The starting design was an antibody Fv modelled against a largely helical site on a phasin family protein from Bradyrhizobium. All structures, and every judgment that binding rose, fell or held, were computed rather than measured.

Target sequence: MKNQMVEVPRDVRELVAKTIDQTEKAFSFFFQQASLALPPSGDLALSFAEQNVATALEYARKLTAAHDMQEVVALQGDFLRKQIEHASKFMREFTPKP

Starting design: VH: QVQLQQSGPRLVRPSQTLSLTCAISGDSVSQGFARWSWIRQSPSRGLEWLGRTGSSPFRPNEYAVSVKSRITVNPDTSRNQFTLQLNSVTPEDTALYYCARIVHKQRGSYFDYWGQGTLVTVSS VL: QSALTQPASVSGSPGQSITISCTGTSSDVGYSNGVTWYQQHPDKAPKVLLYYVNIRISGVSSRFSGSKSGNTASLTISGLQAEDQADYHCSSFTRSRTVVFGGGTKLTVL

Structure prediction before any mutation:
């Protein structure tokens, strides 16, 4: 089998992109409602969730536009790096002081 | 170590747009939990918070009611900076302008790093 | 007018204790413990001293303490020293997720 990605038809790429956009709007509504329901002390945890979802959606969009395996591997590495960075920053900011 | 370096004009004519830039080193304008703010200081009003960036694509910028109709704060991820645009300025907008980072800790929040300040005069 | 009310000036002699008040409303100071105090020396940006009413920032002297009752927060400086001469600002997080500042207090050490 050739070491090439299967080309996705343009109509399918556009439908997936539209689905991702609609998913992003749904999360935007959810996060806005959550921010109104949470006290100010919950802002850090909510921001962590928002950043993780935003990063996942960005990754999904970039995957739909990837043309070869080298791009896919690079996108996966970037996604994992961002997730580790988000978790590290969250733990530093959220950890109680002794 | 986080540092905030401000730039922009010091004299602006009435009815024009005041534009300032805050360059960030030691942190990311878009990747993190801190939010990025503009604050001004004048003898008559003291310190006045103007607005801050949203912490994610899901969180809109937030602005003080007094300037909400005239203000825009724009993060620029590629240059790791954020800008203030204040439209239709009057002499009452004359102030020392600061950019600052606001952090949200488990118990509360505060502005921990400030730019050097830019005195902007609005005058004919 | 500033959203929070502080005295315009306060003075004290070295070694004394002084208190600076910061009065707001039930929508800001009275809403939560999101009250922060800043010290500002001439020609310098403000520096945070306390947040959450009374939590000191690392490196801030224990001579600085804070309290809150109802709609009024207070900063107390004990053992007053010459370098404490500065402007002091309070801020509060509001119910509407904004930040408001007091008008500032000039502390003079006599």
């Amino acid at each position: 089998m050739k070491n090439q990605m299967v080309e996705v038809p343009r109509d399918v790429r556009e439908l997936v992109a539209k689905t991702i956009d609609q998913t992003e709007k749904a999360f935007s509504f959810f996060f806005q409602q959550a921010s109104l329901a949470l006290p100010p002390s919950g802002d850090l945890a909510l921001s962590f969730a928002e950043q993780n979802v935003a990063t996942a959606l960005e990754y999904a969009r970039k995957l739909t536009a990837a043309h070869d395996m080298q791009e896919v591997v690079a996108l996966q590495g970037d996604f994992l790096r961002k997730q580790i960075e988000h978790a590290s920053k969250f733990m530093r900011e959220f950890t109680p002081k002794p | 170590q986080v540092q905030l370096q401000q730039s922009g004009p010091r004299l602006v004519r009435p009815s024009q747009t005041l534009s300032l830039t805050c360059a960030i080193s030691g942190d990311s304008v878009s990747q993190g939990f801190a939010r990025w703010s503009w604050i001004r200081q004048s003898p008559s009003r003291g310190l006045e918070w103007l607005g801050r960036t949203g912490s994610s694509p899901f969180r809109p910028n937030e602005y003080a009611v007094s300037v909400k109709s005239r203000i825009t704060v724009n993060p620029d991820t590629s240059r790791n900076q954020f800008t203030l645009q204040l439209n239709s300025v009057t002499p009452e907008d004359t102030a020392l302008y600061y950019c600052a980072r606001i952090v949200h800790k488990q118990r509360g929040s505060y502005f921990d790093y400030w730019g050097q300040g830019t005195l902007v005069t609005v005058s004919s | 007018q500033s959203a929070l009310t502080q005295p315009a000036s306060v003075s004290g002699s070295p070694g004394q204790s002084i208190t600076i008040s910061c009065t707001g409303t039930s929508s800001d100071v009275g809403y939560s413990n999101g009250v922060t105090w800043y010290q500002q020396h001439p020609d310098k940006a403000p520096k945070v001293l306390l947040y959450y009413v009374n939590i000191r920032i690392s490196g801030v002297s224990s001579r600085f303490s804070g309290s809150k009752s109802g709609n009024t927060a207070s900063l107390t400086i004990s053992g007053l020293q010459a370098e404490d001469q500065a402007d002091y600002h309070c801020s509060s997080f509001t119910r509407s997720r904004t930040v408001v500042f007091g008008g500032g207090t000039k502390l003079t050490v006599l």

Numbering is sequential along each chain. Binder residues are marked heavy or light, and all others belong to the target.

Heavy Phe33, in CDR-H1, lay against target Leu44, Ser47, Phe48, Gln51, Lys89 and Phe90. Heavy Phe58, in CDR-H2, occupied a patch that included Phe27, Phe31, Val53, Ala54 and Leu57. Salt bridges joined heavy Arg59 to Asp43 and Glu50, light Arg97 to Asp43, and heavy Lys105 to Glu93.

## Variant 1: heavy F33Q

Incorporating heavy F33Q was predicted to reduce affinity. The phenyl ring had rested against target Leu44, Phe48 and Phe90, a hydrophobic surface that a polar amide probably suited less well. The variant could not be placed reliably, so its contacts were unknown. The starting design remained the running best.

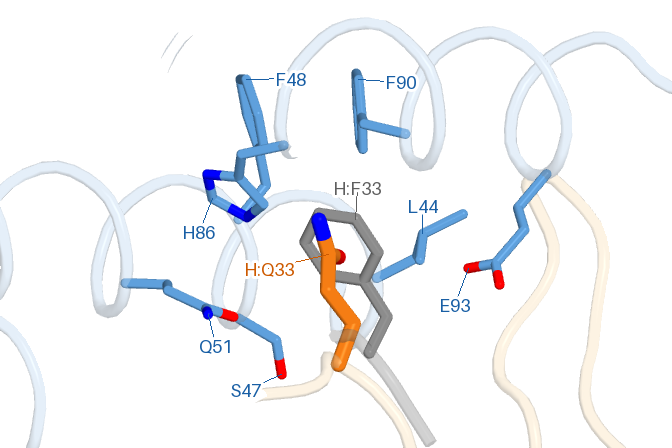
Heavy F33Q, with the old side chain gray, the new one orange, and target residues including Leu44, Phe48 and Phe90 blue. Throughout, dashed lines are the polar contacts of just the one model drawn; the description keeps to bonds found in a majority of the models.

## Variant 2: heavy G32T+F33M+R59Y

The computed verdict on heavy G32T+F33M+R59Y was greatly reduced binding. Heavy Gly32 had made a backbone hydrogen bond to target Gln51, and no trustworthy structure emerged to show what replaced it. Losing both the heavy Phe33 ring and the charge that paired with Asp43 and Glu50 was plausibly costly, but the effects could not be separated.

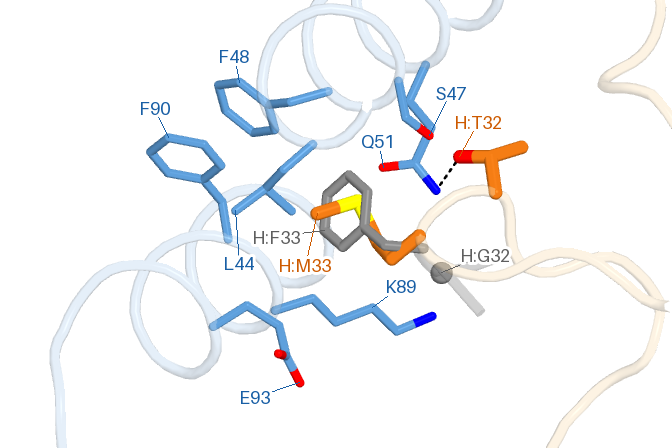
Heavy G32T+F33M beside target Leu44, Phe48, Gln51 and Phe90.

## Variant 3: heavy F33Q+S55L+Q106F

Carrying heavy F33Q+S55L+Q106F, the antibody was expected to be a weaker binder than the running best. Heavy Ser55 had hydrogen-bonded to target Ser47 and, through backbone, to Gln51, while heavy Gln106 had touched Pro96. The new arrangement was uncertain. F33Q had been unfavorable alone, so this result said little about its companions.

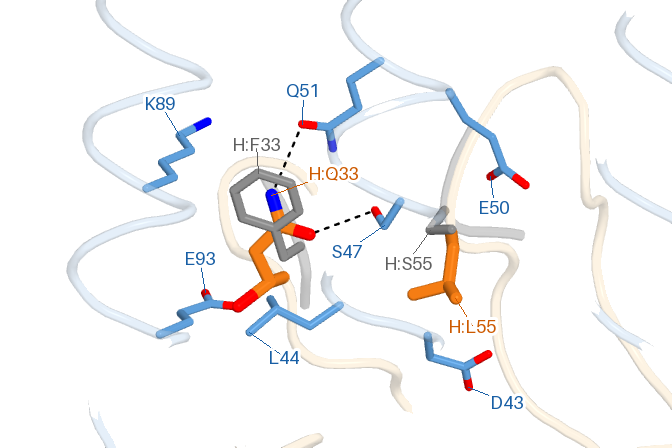
Heavy F33Q+S55L near target Leu44, Ser47, Glu50 and Gln51.

## Variant 4: heavy G32T+Q106I + light R97Y

Heavy G32T+Q106I + light R97Y was evaluated for its effect on binding, and the prediction was unfavorable. The original residues had contacted target Gln51, Pro96 and Asp43, respectively. Tyrosine lacked the charge for the Asp43 salt bridge, but with simultaneous mutations and no dependable model, the cause stayed open.

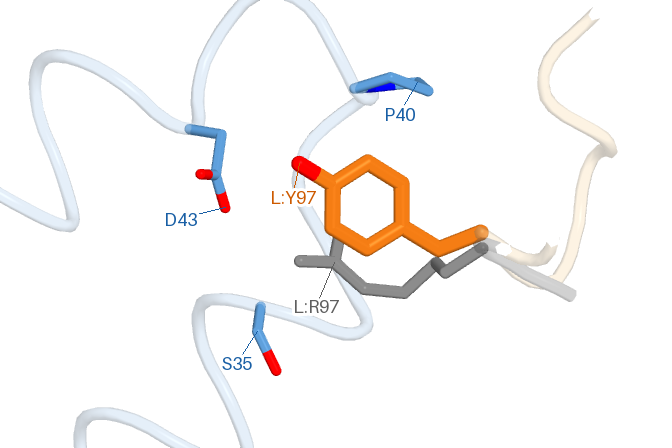
Light R97Y with target Ser35, Pro40 and Asp43.

## Variant 5: heavy F33S

With heavy F33S, the binder was predicted to hold the target less avidly. Its position on the target was unresolved, but serine was presumably too small and polar to cover Leu44, Phe48 and Phe90. Together with the glutamine result, this suggested that the patch preferred a large, mostly nonpolar partner.

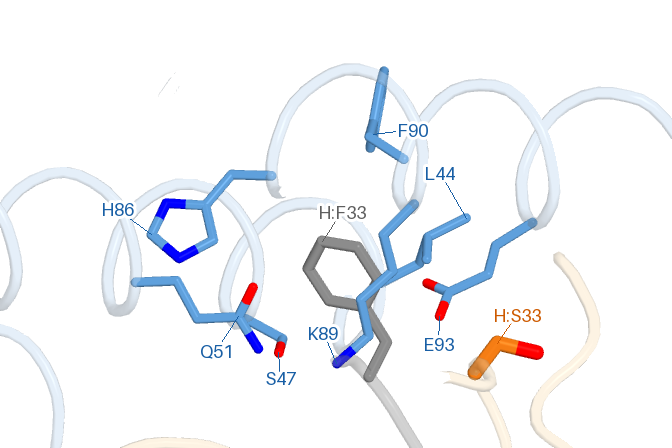
Heavy F33S among target Leu44, Ser47, Lys89 and Phe90.

## Variant 6: heavy H104L

Judged against the running best, heavy H104L conferred improved predicted binding. The histidine, in CDR-H3, had only grazed target Asp43, Leu44 and Glu93. Leucine settled against Leu44, probably a better match for that aliphatic side chain. Elsewhere, heavy Arg59 gained contact with Ser35, and light Phe93 with Pro40. This variant became the running best.

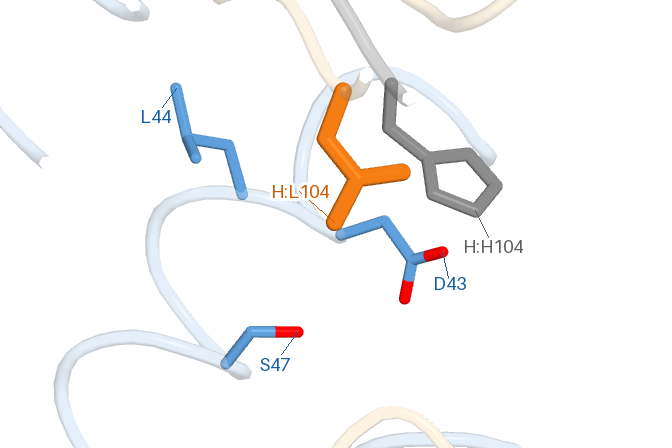
Heavy H104L beside target Asp43, Leu44 and Ser47.

## Variant 7: heavy F58R

Incorporating heavy F58R was expected to reduce affinity sharply. The ring had nestled among target Phe27, Phe31, Val53, Ala54 and Leu57. No reliable placement was found for the variant, but arginine's charge probably fitted this greasy patch poorly, even with Glu24 and Glu50 nearby.

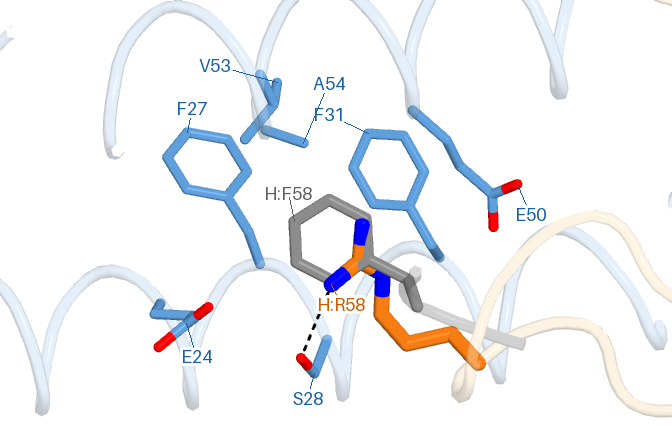
Heavy F58R with target Glu24, Phe27, Phe31, Glu50 and Val53.

## Variant 8: heavy G32V

The modelled verdict on heavy G32V was improved binding. Glycine's backbone hydrogen bond to target Gln51 gave way to valine packing against the same residue. The surrounding interface shifted too: heavy Arg35 gained a hydrogen bond to Ser47, heavy Arg59 reached Phe31, and heavy Pro57 traded Ala54 for Glu24. Heavy Phe33 lost Gln51, and heavy Ser56 lost its hydrogen bond to Glu50. The benefit may have come from this resettling as well as valine's own contact. G32V joined H104L in the running best.

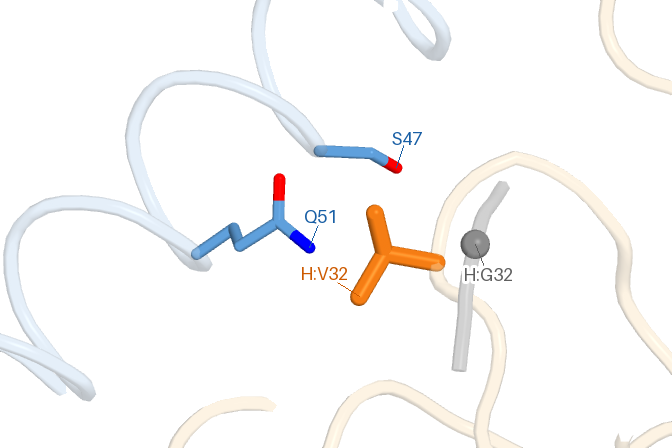
Heavy G32V near target Ser47 and Gln51, with the old binder laid onto the new pose.

## Variant 9: heavy S55V

Carrying heavy S55V, the antibody was predicted to bind much like the running best. Serine, by now hydrogen-bonded to target Glu50, gave way to a valine that leaned on it. Heavy Arg35 gained a salt bridge to Asp43, and heavy Arg59 bonded to Ser47 but left Phe31. These exchanges apparently balanced, and the mutation was not kept.

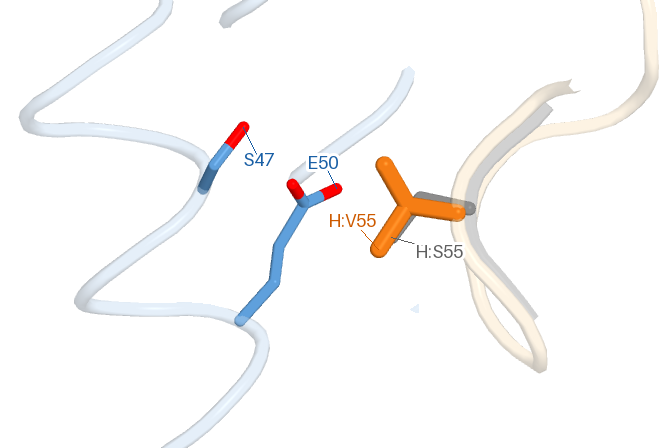
Heavy S55V beside target Ser47 and Glu50.

## Variant 10: heavy F58V

Heavy F58V was assessed for its effect on binding, and the computed call was strongly unfavorable. Phenylalanine had covered its hydrophobic patch and made a backbone hydrogen bond to target Gln32; valine's contacts could not be established. Since a small nonpolar residue fared badly, as had a long charged one, the site seemed to need both bulk and a nonpolar surface.

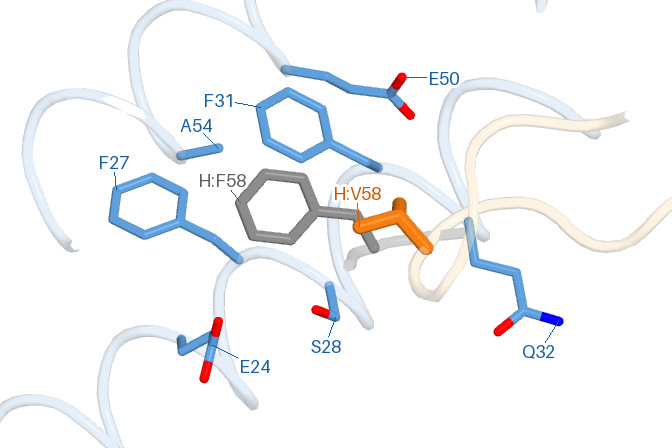
Heavy F58V among target Phe27, Phe31, Gln32 and Ala54.

## Variant 11: light R97H

With light R97H, the binder was expected to hold the target about as before. The CDR-L3 arginine had paired with target Asp43, hydrogen-bonded to the Ser35 backbone and lain against Ser35 and Leu36. Histidine only brushed Ser35, Leu36 and Leu38. Other residues may have compensated, since heavy Arg35 picked up Asp43 and heavy Arg59 hydrogen-bonded to Ser35 and Ser47. The running best retained light Arg97.

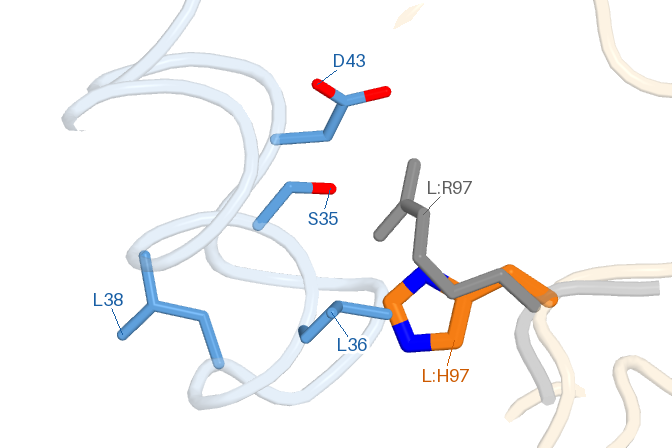
Light R97H with target Ser35, Leu36, Leu38 and Asp43.

## Variant 12: light S32H

Judged against the running best, light S32H conferred essentially no change in predicted binding. In CDR-L1, histidine kept serine's contact with target Pro40 and extended along the loop to Pro39. Heavy Val32 gained a backbone hydrogen bond to Ser47, while light Arg97 lost Leu36. The added reach brought no evident advantage, and the mutation was left behind.

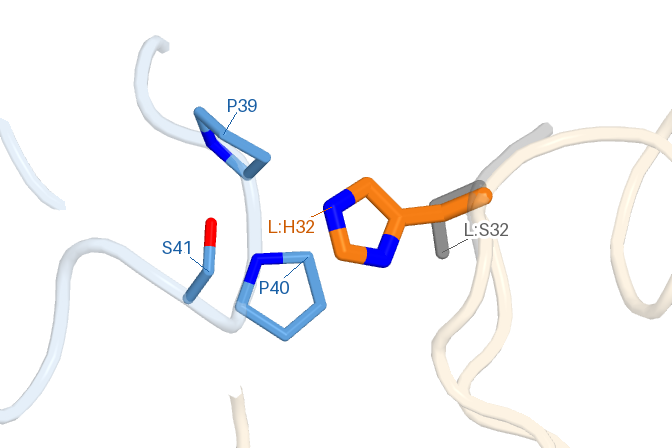
Light S32H beside target Pro39, Pro40 and Ser41.

## Variant 13: heavy V32G+K105R+R107F

Incorporating heavy V32G+K105R+R107F was predicted to lower affinity. Heavy Arg105 preserved the salt bridge to target Glu93, and heavy position 107 scarcely met the target with either side chain. Glycine's backbone bond to Gln51 returned, while the contacts to Ser47, Glu24 and Phe31 that had arrived with valine disappeared. Given variant 8, the reversion was the likeliest cause, though the other mutations were never tested alone.

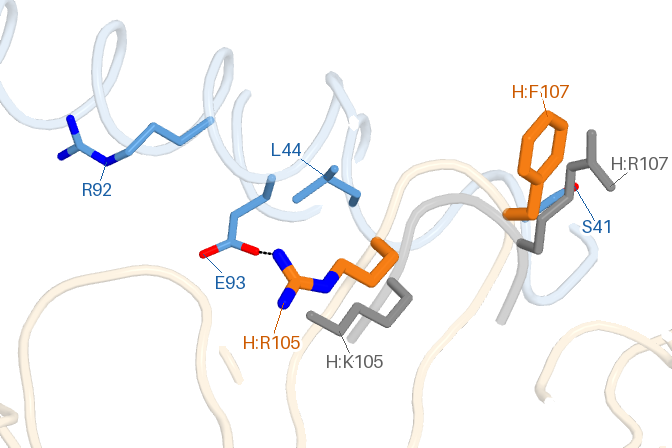
Heavy K105R+R107F near target Ser41, Leu44, Arg92 and Glu93.

## Variant 14: heavy Q31N+F33Y+Q106E

The computed verdict on heavy Q31N+F33Y+Q106E was improved binding. Heavy Asn31 hydrogen-bonded to target Lys89, which glutamine had only skimmed in the running best. Heavy Tyr33 kept the ring's contacts and added Glu93, consistent with a site that favored an aromatic residue and tolerated a hydroxyl. Heavy Glu106 lay against Phe94 as glutamine had, and heavy Lys105 lost its salt bridge to Glu93. No single mutation could be credited, and all three entered the running best.

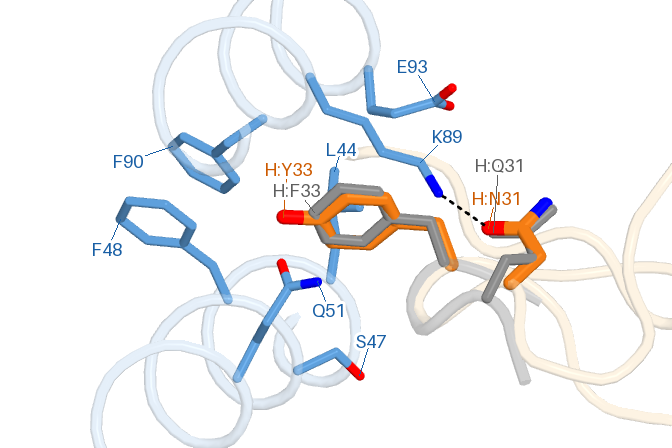
Heavy Q31N+F33Y with target Leu44, Phe48, Lys89, Phe90 and Glu93.

## Variant 15: heavy R35T+S55Y + light R97L

Carrying heavy R35T+S55Y + light R97L, the antibody was predicted to be a far weaker binder than the running best. Heavy Thr35 lost arginine's hydrogen bond to target Ser47 and found no stable contact. Heavy Tyr55 pressed against Ser47 in place of serine's bond to Glu50. Light Leu97 gave up Ser35, Leu36 and the Asp43 salt bridge.

Heavy Asn31 also lost Lys89, and heavy Phe58 lost Gln32 and Leu57, although heavy Ser56 and Pro57 gained contacts. Removing several polar links at once may have left too little to compensate. The variant was not kept.

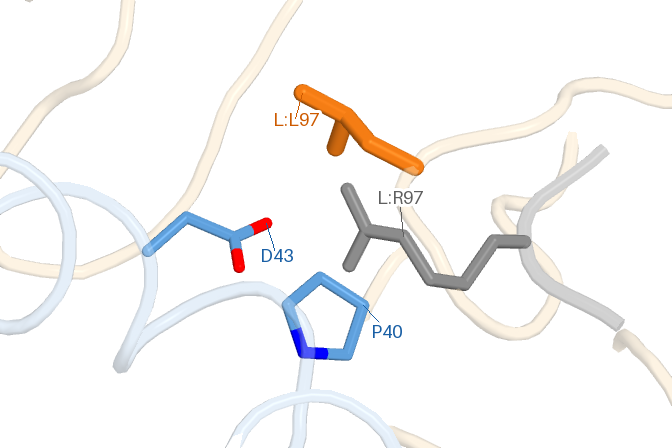
Light R97L near target Pro40 and Asp43, with the old binder laid onto the new pose.

## The final design and what the target favored

The overall best was variant 14, carrying heavy Q31N+G32V+F33Y+H104L+Q106E. Its predicted binding was far better than that of the starting design, and its interface was modelled with moderate confidence.

Final design: VH: QVQLQQSGPRLVRPSQTLSLTCAISGDSVSNVYARWSWIRQSPSRGLEWLGRTGSSPFRPNEYAVSVKSRITVNPDTSRNQFTLQLNSVTPEDTALYYCARIVLKERGSYFDYWGQGTLVTVSS VL: QSALTQPASVSGSPGQSITISCTGTSSDVGYSNGVTWYQQHPDKAPKVLLYYVNIRISGVSSRFSGSKSGNTASLTISGLQAEDQADYHCSSFTRSRTVVFGGGTKLTVL

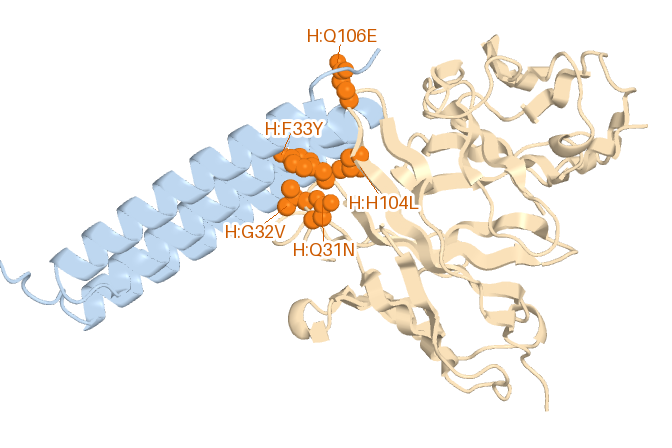
The final complex, with the target pale blue, the binder pale orange and side chains that differ from the start as orange spheres.

The predictions favored two aromatic anchors: phenylalanine at heavy 58, against target Phe27, Phe31, Val53 and Leu57, and tyrosine or phenylalanine at heavy 33, against Leu44, Phe48 and Phe90. They also favored aliphatic packing, with valine at heavy 32 against Gln51 and leucine at heavy 104 against Leu44. Heavy Asn31 and Glu106 were supported only in combination with heavy Tyr33.

Around these, the favored design kept a polar network in which heavy Arg35, Ser55 and Arg59 and light Arg97 engaged target Asp43, Ser47 and Glu50. Valine at heavy 55 or histidine at light 97 was tolerated singly, and extra contact with target Pro39 offered no gain. The predictions argued against small or strongly polar replacements for either aromatic anchor, glycine at heavy 32, and stripping away several members of the polar network together.